# Designing a minibinder against a Hibiscus trionum DUF4219/UBN2 protein

Target, from the DUF4219/UBN2 domain-containing protein: MSSTSTSNLYESQSTTKPPFFNGDNYPYWKNHMRFFIKSTDYMVWDVVEEGPYIPTKRTDEGRLVPKVKSEMTEEDRRKMQVNNKALHIIFCALGPDIYSKVSSIESTKEVWDTLETTYEGTSDVKEMKIGLLNLSYGNFKMDPDESVSKMFDRFSIIVNGLKGFSEVIPEDKIIRKLLYSLLESWDGKRTTIIEANNLKTLKLDELVGSLLTHEIMKQGR

Starting binder, 66 residues: SSSSSEEKEEDLEEAIYILKKLIKLLLKNPSSGGPIKKKIPKLMSKLIKIFKKNPDLVEEALKAVE

Structure prediction before any mutation:
Amino acid sequence: MSSTSTSNLYESQSTTKPPFFNGDNYPYWKNHMRFFIKSTDYMVWDVVEEGPYIPTKRTDEGRLVPKVKSEMTEEDRRKMQVNNKALHIIFCALGPDIYSKVSSIESTKEVWDTLETTYEGTSDVKEMKIGLLNLSYGNFKMDPDESVSKMFDRFSIIVNGLKGFSEVIPEDKIIRKLLYSLLESWDGKRTTIIEANNLKTLKLDELVGSLLTHEIMKQGR
Amino acid sequence: SSSSSEEKEEDLEEAIYILKKLIKLLLKNPSSGGPIKKKIPKLMSKLIKIFKKNPDLVEEALKAVE
């Protein structure tokens, strides 16, 4: 297992280990986890849906109250252990950051419901944020009178924002986008760079350095 | 100038407000049909209009709602 030190949602899921959840793609994880638990033990899934078994007794007044430890039967203990089994299965599937959020909870149903309320809809929020960053990327242009350094800082925030959501733009596309986002006054320099370079192999820091050098020489004229 | 800068700041505040509302709606009822679901396209349209007018506001608004 030397190549699998960290789980990835794009990897095929094991039938013998619970699917791993690192906070990404909750709907995918939830569905796979549900069927993993069902395929392992349906009694465990019942506890996830309905909550842990709580042994009860009837009082002289006819009310149901929880049993104390001395009143529990072997059957009661067995039924209570299903919740512990369910917790273990779910906790084993959680990354450390997520585990820390639910580790003190003793009801499997409460853990499952907490994960749902915390992560349901987060994929939709992520997709909205990615869409807005892509809008910003698509409309990106150098501002009038803006320095190359300032333009690149603004551009980098967008690209790094997308990278933070694992939306990595290939470097050759980044190079092209930056070149064609320059003001018209840069048209000559753009042409020179395109003619002197292979844009597939040009590095971003090389492009920015060339633009900075040109900017300095324009000001020094 | 100062009126353009004041308009940009007002647009940023509106974008942050709309974005916070969108996040809240998406987290609560992402698959729900009905009145809440109808609000999302309207809010997105308003947000997109603001961001098309000044794309620089996207990053700042997203940072503000982190």
């Amino acid at each position: 297992m030397s190549s699998t030190s960290t789980s990835n949602l794009y990897e095929s899921q094991s039938t013998t280990k619970p699917p791993f959840f690192n906070g990404d793609n909750y709907p995918y994880w939830k569905n796979h986890m549900r069927f993993f638990i069902k395929s392992t033990d349906y009694m465990v899934w019942d506890v996830v849906e309905e909550g842990p078994y709580i042994p009860t007794k009837r009082t002289d007044e006819g009310r149901l109250v929880p049993k104390v430890k001395s009143e529990m039967t072997e059957e009661d203990r067995r039924k209570m252990q299903v919740n512990n089994k369910a917790l273990h299965i779910i906790f084993c599937a959680l990354g450390p950051d997520i585990y820390s959020k639910v580790s003190s909870i003793e009801s499997t149903k409460e853990v499952w419901d907490t994960l749902e309320t915390t992560y349901e809809g987060t994929s939709d929020v992520k997709e909205m944020k990615i869409g807005l960053l892509n809008l910003s990327y698509g409309n990106f242009k150098m501002d009038p009178d803006e320095s190359v350094s300032k333009m690149f800082d603004r551009f980098s925030i967008i690209v790094n924002g997308l990278k933070g959501f694992s939306e990595v733009i290939p470097e050759d596309k980044i190079i092209r986008k930056l070149l064609y986002s320059l003001l018209e006054s840069w048209d000559g320099k753009r042409t020179t760079i395109i003619e002197a370079n292979n844009l597939k192999t040009l590095k971003l820091d090389e492009l920015v350095g060339s633009l900075l050098t040109h900017e300095i020489m324009k000001q020094g004229r | 100038s100062s009126s353009s800068s004041e308009e940009k700041e007002e647009d940023l505040e509106e974008a942050i407000y709309i974005l916070k509302k969108l996040i809240k709606l998406l987290l609560k009822n992402p698959s729900s049909g009905g009145p809440i679901k109808k609000k999302i396209p309207k809010l997105m349209s308003k947000l997109i209009k603001i961001f098309k007018k000044n794309p620089d506001l996207v990053e700042e608004a997203l940072k503000a709602v982190e």

The site is mostly helical. The target offers hydrophobic side chains at Val125, Met128, Leu132, Leu133, Leu135, Ile157, Ile158 and Phe165, alongside polar ones such as Ser136 and Arg154. Below, every residue numbered above 100 is the target's, and the rest belong to the three-helix binder.

All structures and outcomes here come from computed models of the complex, not from measurements. Each step mutates the incumbent, the best design so far, and is compared with it.

## The binding face across the three helices

Step 1 combines L47Y, E59D and L62I, and the model finds this variant much less likely to bind. In the incumbent, Leu47 rests on Leu132, Glu59 hydrogen-bonds to Ser136 and lies against Ile157 and Ile158, and Leu62 meets Lys129 and Leu133. The variant has no reliable docking position, so there are no new contacts to compare and no single mutation to blame.

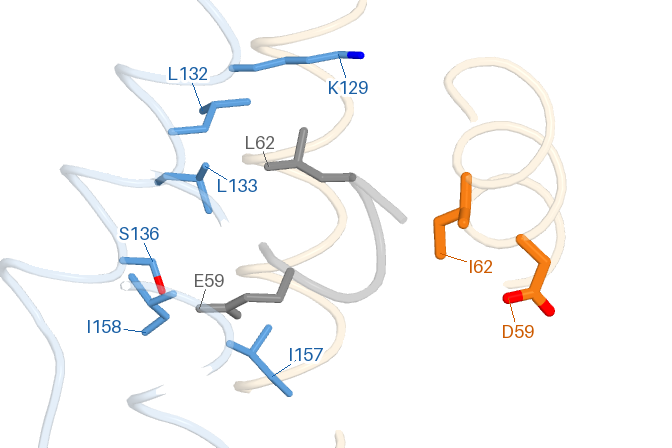
E59D and L62I overlaid on the earlier pose near Lys129, Leu133, Ser136 and Ile157, with old side chains gray, new ones orange and target residues blue. Each close-up shows one of several predicted models, with close polar atoms joined by dashes; the discussion ignores those that don't recur across predictions.

Step 2 tries L22P, F51L and D56P. Predicted binding becomes far less likely, again without a settled pose. Leu22 normally covers Met128, Phe51 covers Leu132, and Asp56 touches Arg154. Both prolines land in helices, and the one in helix 1 especially could disrupt backbone hydrogen bonding.

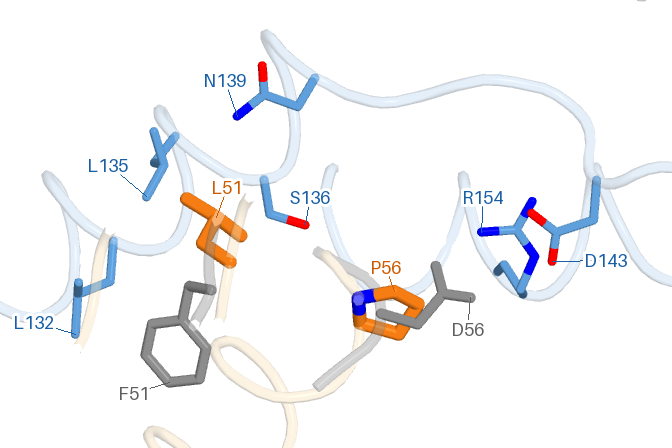
F51L and D56P overlaid on the earlier pose near Leu132, Asp143 and Arg154.

Step 3, with L19V, L27F and V58I, is also much less likely to bind, by the model, which cannot place it with confidence. The original residues contact Met128 (Leu19), Thr122 and Val125 (Leu27), and Leu132, Leu133 and Ser136 (Val58). All the replacements are hydrophobic, which suggests that shape matters as well.

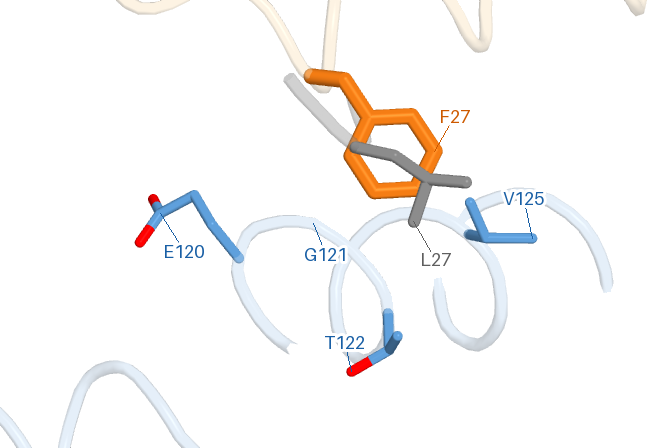
L27F beside Glu120, Gly121, Thr122 and Val125.

## Helix 1 against Val125 and Met128

Step 4 is L26N alone, and it lowers the modelled likelihood of binding. Leu26 spans Asp124, Val125 and Met128, whereas Asn26 keeps only Asp124. A polar amide is probably a poor substitute for leucine over the two hydrophobic side chains.

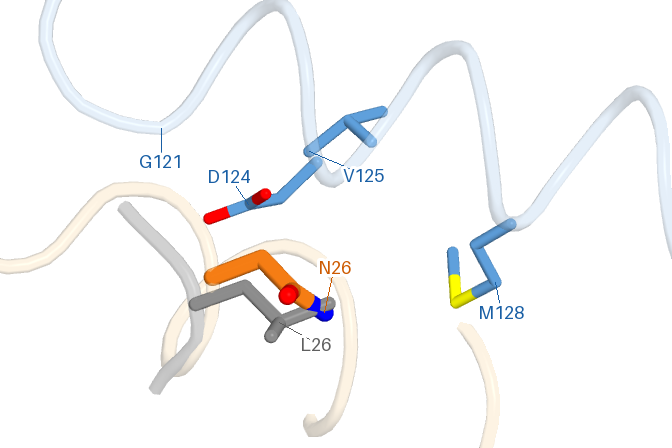
L26N beside Asp124, Val125 and Met128.

Step 5 makes L19M, which the model rates less likely to bind. Met19 lies against Leu132 instead of Met128, and across the interface Glu59 loses its hydrogen bond to Ser136. Leu47 and Phe51 already cover Leu132, so the move may add little in return for leaving Met128.

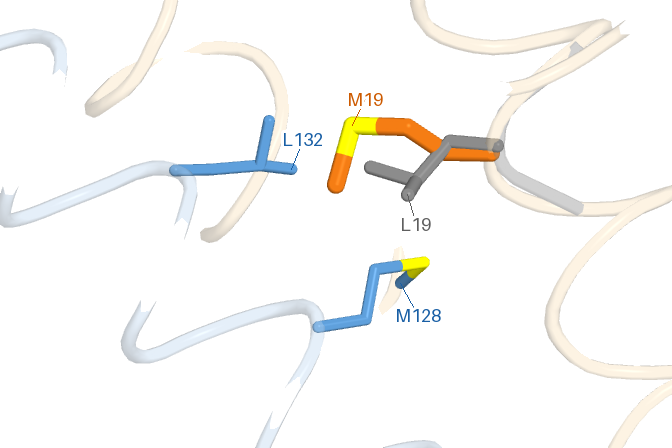
L19M beside Met128 and Leu132.

## Helix 3 and the neighbouring hydrophobic face

Step 6 introduces E59A. By the model, the design is more likely to bind, and it becomes the incumbent. Glu59's hydrogen bond to Ser136 and its packing against Ile157 and Ile158 give way to a light touch of Ala59 on Ile157.

How can less contact help? Plausibly, holding a carboxylate against two isoleucines costs more in lost hydration than the hydrogen bond repays. In this new incumbent, Asp56 also forms a salt bridge with Arg154.

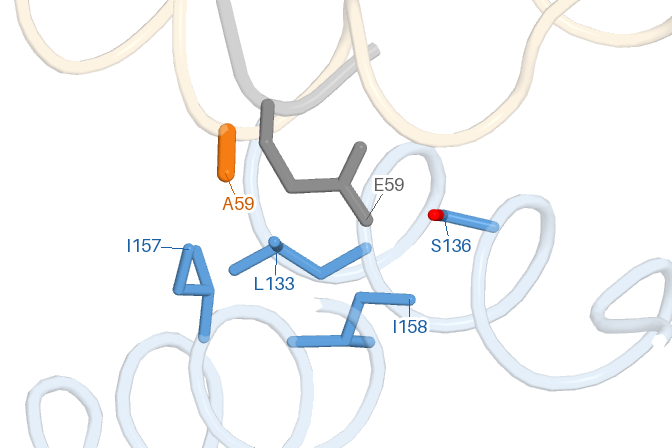
E59A beside Leu133, Ser136, Ile157 and Ile158.

Step 7 adds L47K, D56G and L62Y to that design, leaving it far less likely to bind in the model and with no dependable pose. The mutations put a charge where Leu47 meets Leu132, remove the side chain that pairs with Arg154, and bring a large ring to Lys129 and Leu133. Any of these could contribute.

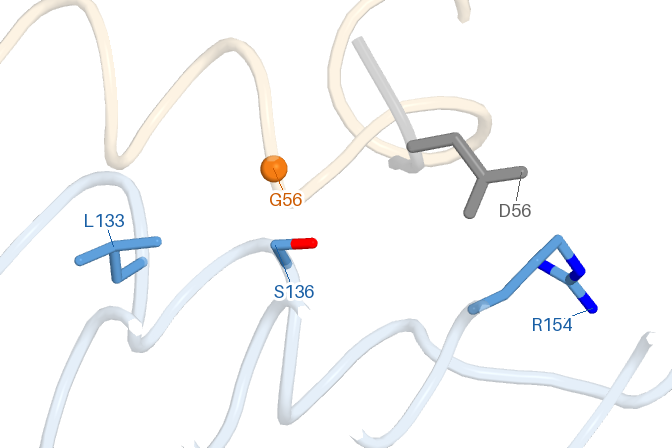
D56G overlaid on the earlier pose near Leu133, Ser136 and Arg154.

Step 8 brings together L19H, I48A and L62Y, and the predicted chance of binding drops sharply. Ile48 only grazes Leu135 in the incumbent, while the two leucines sit on Met128 and on Lys129 and Leu133. Their larger, more polar replacements may fit badly, but the docking is too uncertain to show it.

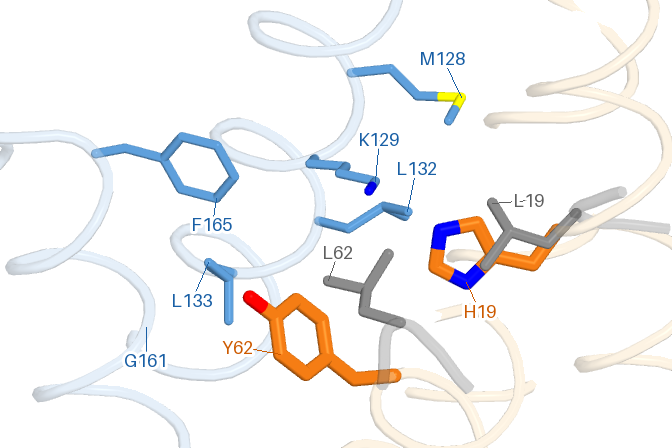
L62Y and L19H near Met128, Lys129, Leu132, Leu133 and Phe165.

## The loop after helix 1 and the adjoining helices

Step 9 is S31R, and the model considers it about as likely to bind as the incumbent. Ser31 has no persistent target contact, while Arg31 forms salt bridges with Asp113 and Glu116. Charge pairs at the rim compete with water and restrict a flexible side chain, which may explain the lack of gain. Ser31 stays.

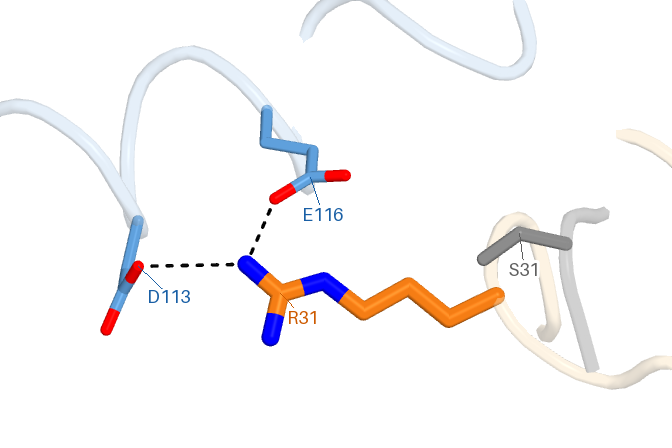
S31R beside Asp113 and Glu116, with the old binder overlaid on the new pose.

Step 10 tests L19I, I23L and D56G. The result is much less likely to bind, according to the model, and has no well-defined placement. Swapping leucine and isoleucine moves the side-chain branches that meet Met128 and Val125, while glycine cannot keep the Arg154 salt bridge. Their effects cannot be separated here.

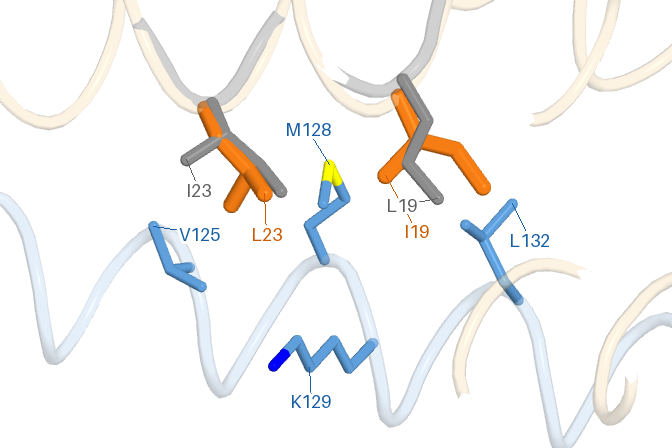
I23L and L19I near Val125, Met128, Lys129 and Leu132.

With P30D, D56Q and L62F in step 11, binding is predicted to be far less likely. Pro30 sits against Glu120 and Gly121, so an aspartate there could be repelled. Gln56 lacks the charge that pairs with Arg154, and Phe62 adds bulk where leucine meets Lys129 and Leu133. Without a trustworthy pose, these remain possibilities.

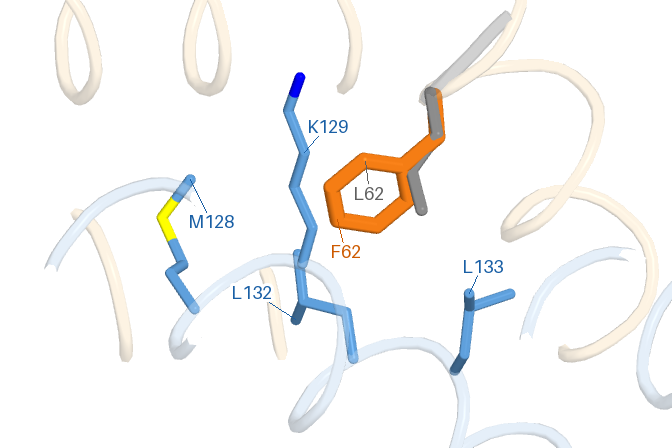
L62F overlaid on the earlier pose near Met128, Lys129, Leu132 and Leu133.

Step 12 uses L19W, F51Y and D56E, and the model puts its chance of binding well below the incumbent's, with no convincing docking. Tryptophan may crowd Met128, and tyrosine brings a hydroxyl to the ring that covers Leu132. Glu56 keeps the negative charge but lengthens its reach.

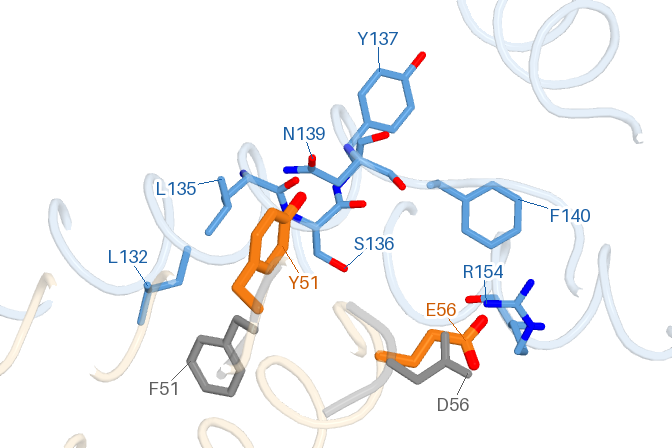
F51Y and D56E overlaid on the earlier pose near Leu132, Leu135, Ser136 and Arg154.

## Helix 3, from Arg154 to Phe165

Step 13 isolates D56E, which by the model is less likely to bind. Like Asp56, Glu56 touches Arg154, forms the salt bridge and sits near the like charge of Asp143. Elsewhere, Ala59 settles onto Ile157 and Lys52 leaves Leu135. These small shifts do not clearly explain the decline.

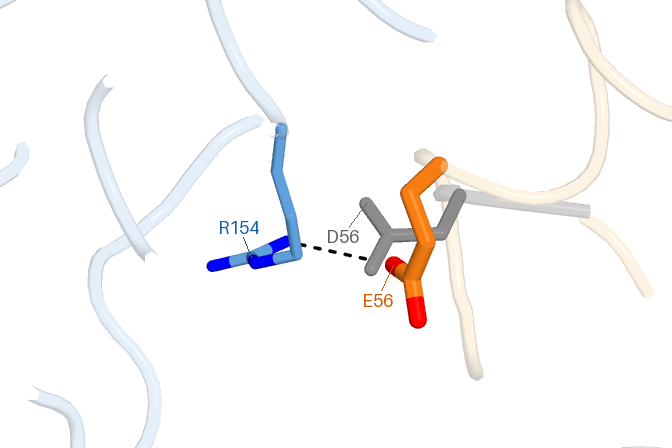
D56E beside Arg154.

Step 14 makes L62V, and the modelled likelihood of binding falls steeply. Val62 keeps Lys129 but trades Leu133 for Leu132, while Ala59 again gains Ile157 and Lys52 loses Leu135. Valine is probably too short to fill the space by Leu133.

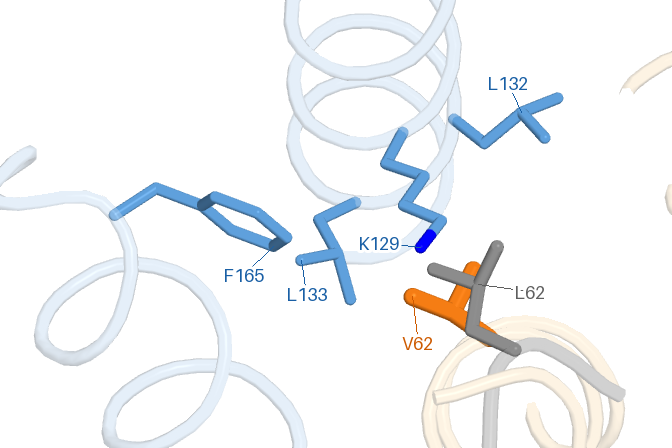
L62V beside Lys129, Leu132, Leu133 and Phe165.

Step 15 combines D56E, V58A and L62I. The model finds it more likely to bind, and all three mutations pass into the new incumbent. Ile62 keeps Lys129 and Leu133 and also reaches Phe165. Ala58 only brushes Leu132, Leu133 and Ser136, where Val58 sat firmly. Glu56 holds the Arg154 salt bridge and is no longer close to Asp143. Meanwhile Pro55 moves from Asn139 to Phe140, Ala59 rests on Ile157, and Lys52 leaves Leu135.

One reading is that the smaller Ala58 lets helix 3 seat differently, in a way that suits the other two mutations. The credit belongs to the combination, since D56E is unfavorable alone and L62I also appears in the unsuccessful step 1.

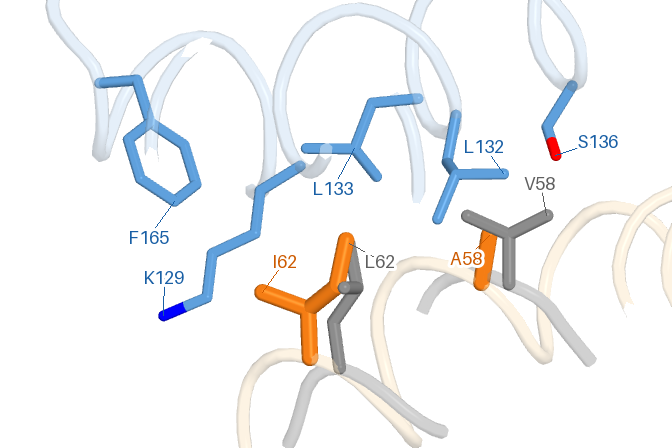
L62I and V58A beside Lys129, Leu132, Leu133, Ser136 and Phe165.

Step 16 applies E56G, making the design much less likely to bind in the model. Gly56 loses the salt bridge and only skims Arg154 and Ile158, while Pro55 regains Asn139. Both the missing charge pair and glycine's tendency to loosen a helix could be responsible. Glu56 stays.

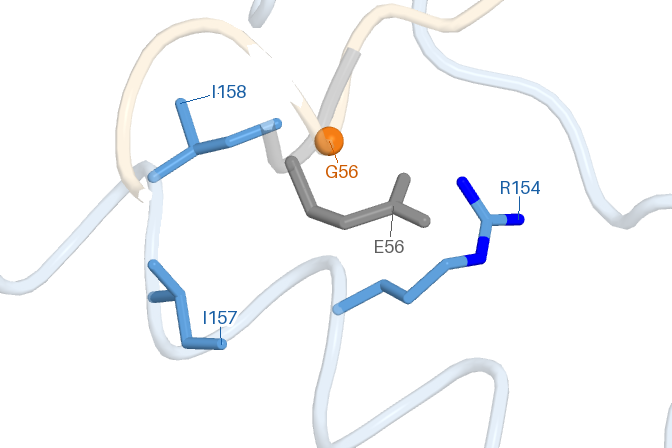
E56G beside Arg154, Ile157 and Ile158.

## What this target wants from a binder

The best design is the one from step 15, carrying D56E, V58A, E59A and L62I. Its predicted interface is confident, and by the model it is far more likely to bind than the starting binder.

Final binder: SSSSSEEKEEDLEEAIYILKKLIKLLLKNPSSGGPIKKKIPKLMSKLIKIFKKNPELAAEAIKAVE

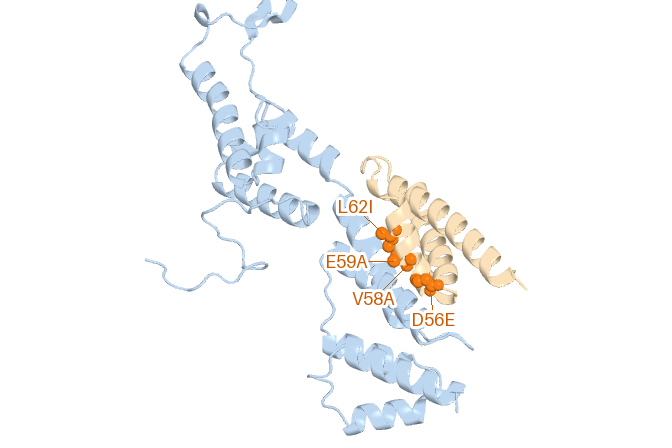
The whole final complex, with the target pale blue, the binder pale orange and side chains that differ from the start as orange spheres.

The predictions favor a well-fitted hydrophobic face. Leu19, Leu22, Ile23, Leu26 and Leu27 cover the patch around Val125 and Met128, and single mutations support leucine at 19 and 26. Met44, Leu47, Ile48 and Phe51 extend the cover over Leu132 and Leu135, though none is tested alone.

On helix 3, Pro55 makes a backbone hydrogen bond to Ser136. The model prefers an acidic residue at 56 facing Arg154, alanine at 59 beside Ile157, and a leucine-sized side chain at 62 that reaches Leu133. Glu56, Ala58 and Ile62 are favored as a set.

The predictions argue against asparagine at 26, methionine at 19, glycine at 56, valine at 62 and glutamate at 59. Helical prolines at 22 and 56 and large rings at 19 or 62 are suspect, although they appear only in combinations. Extra salt bridges from loop position 31 bring no clear predicted gain.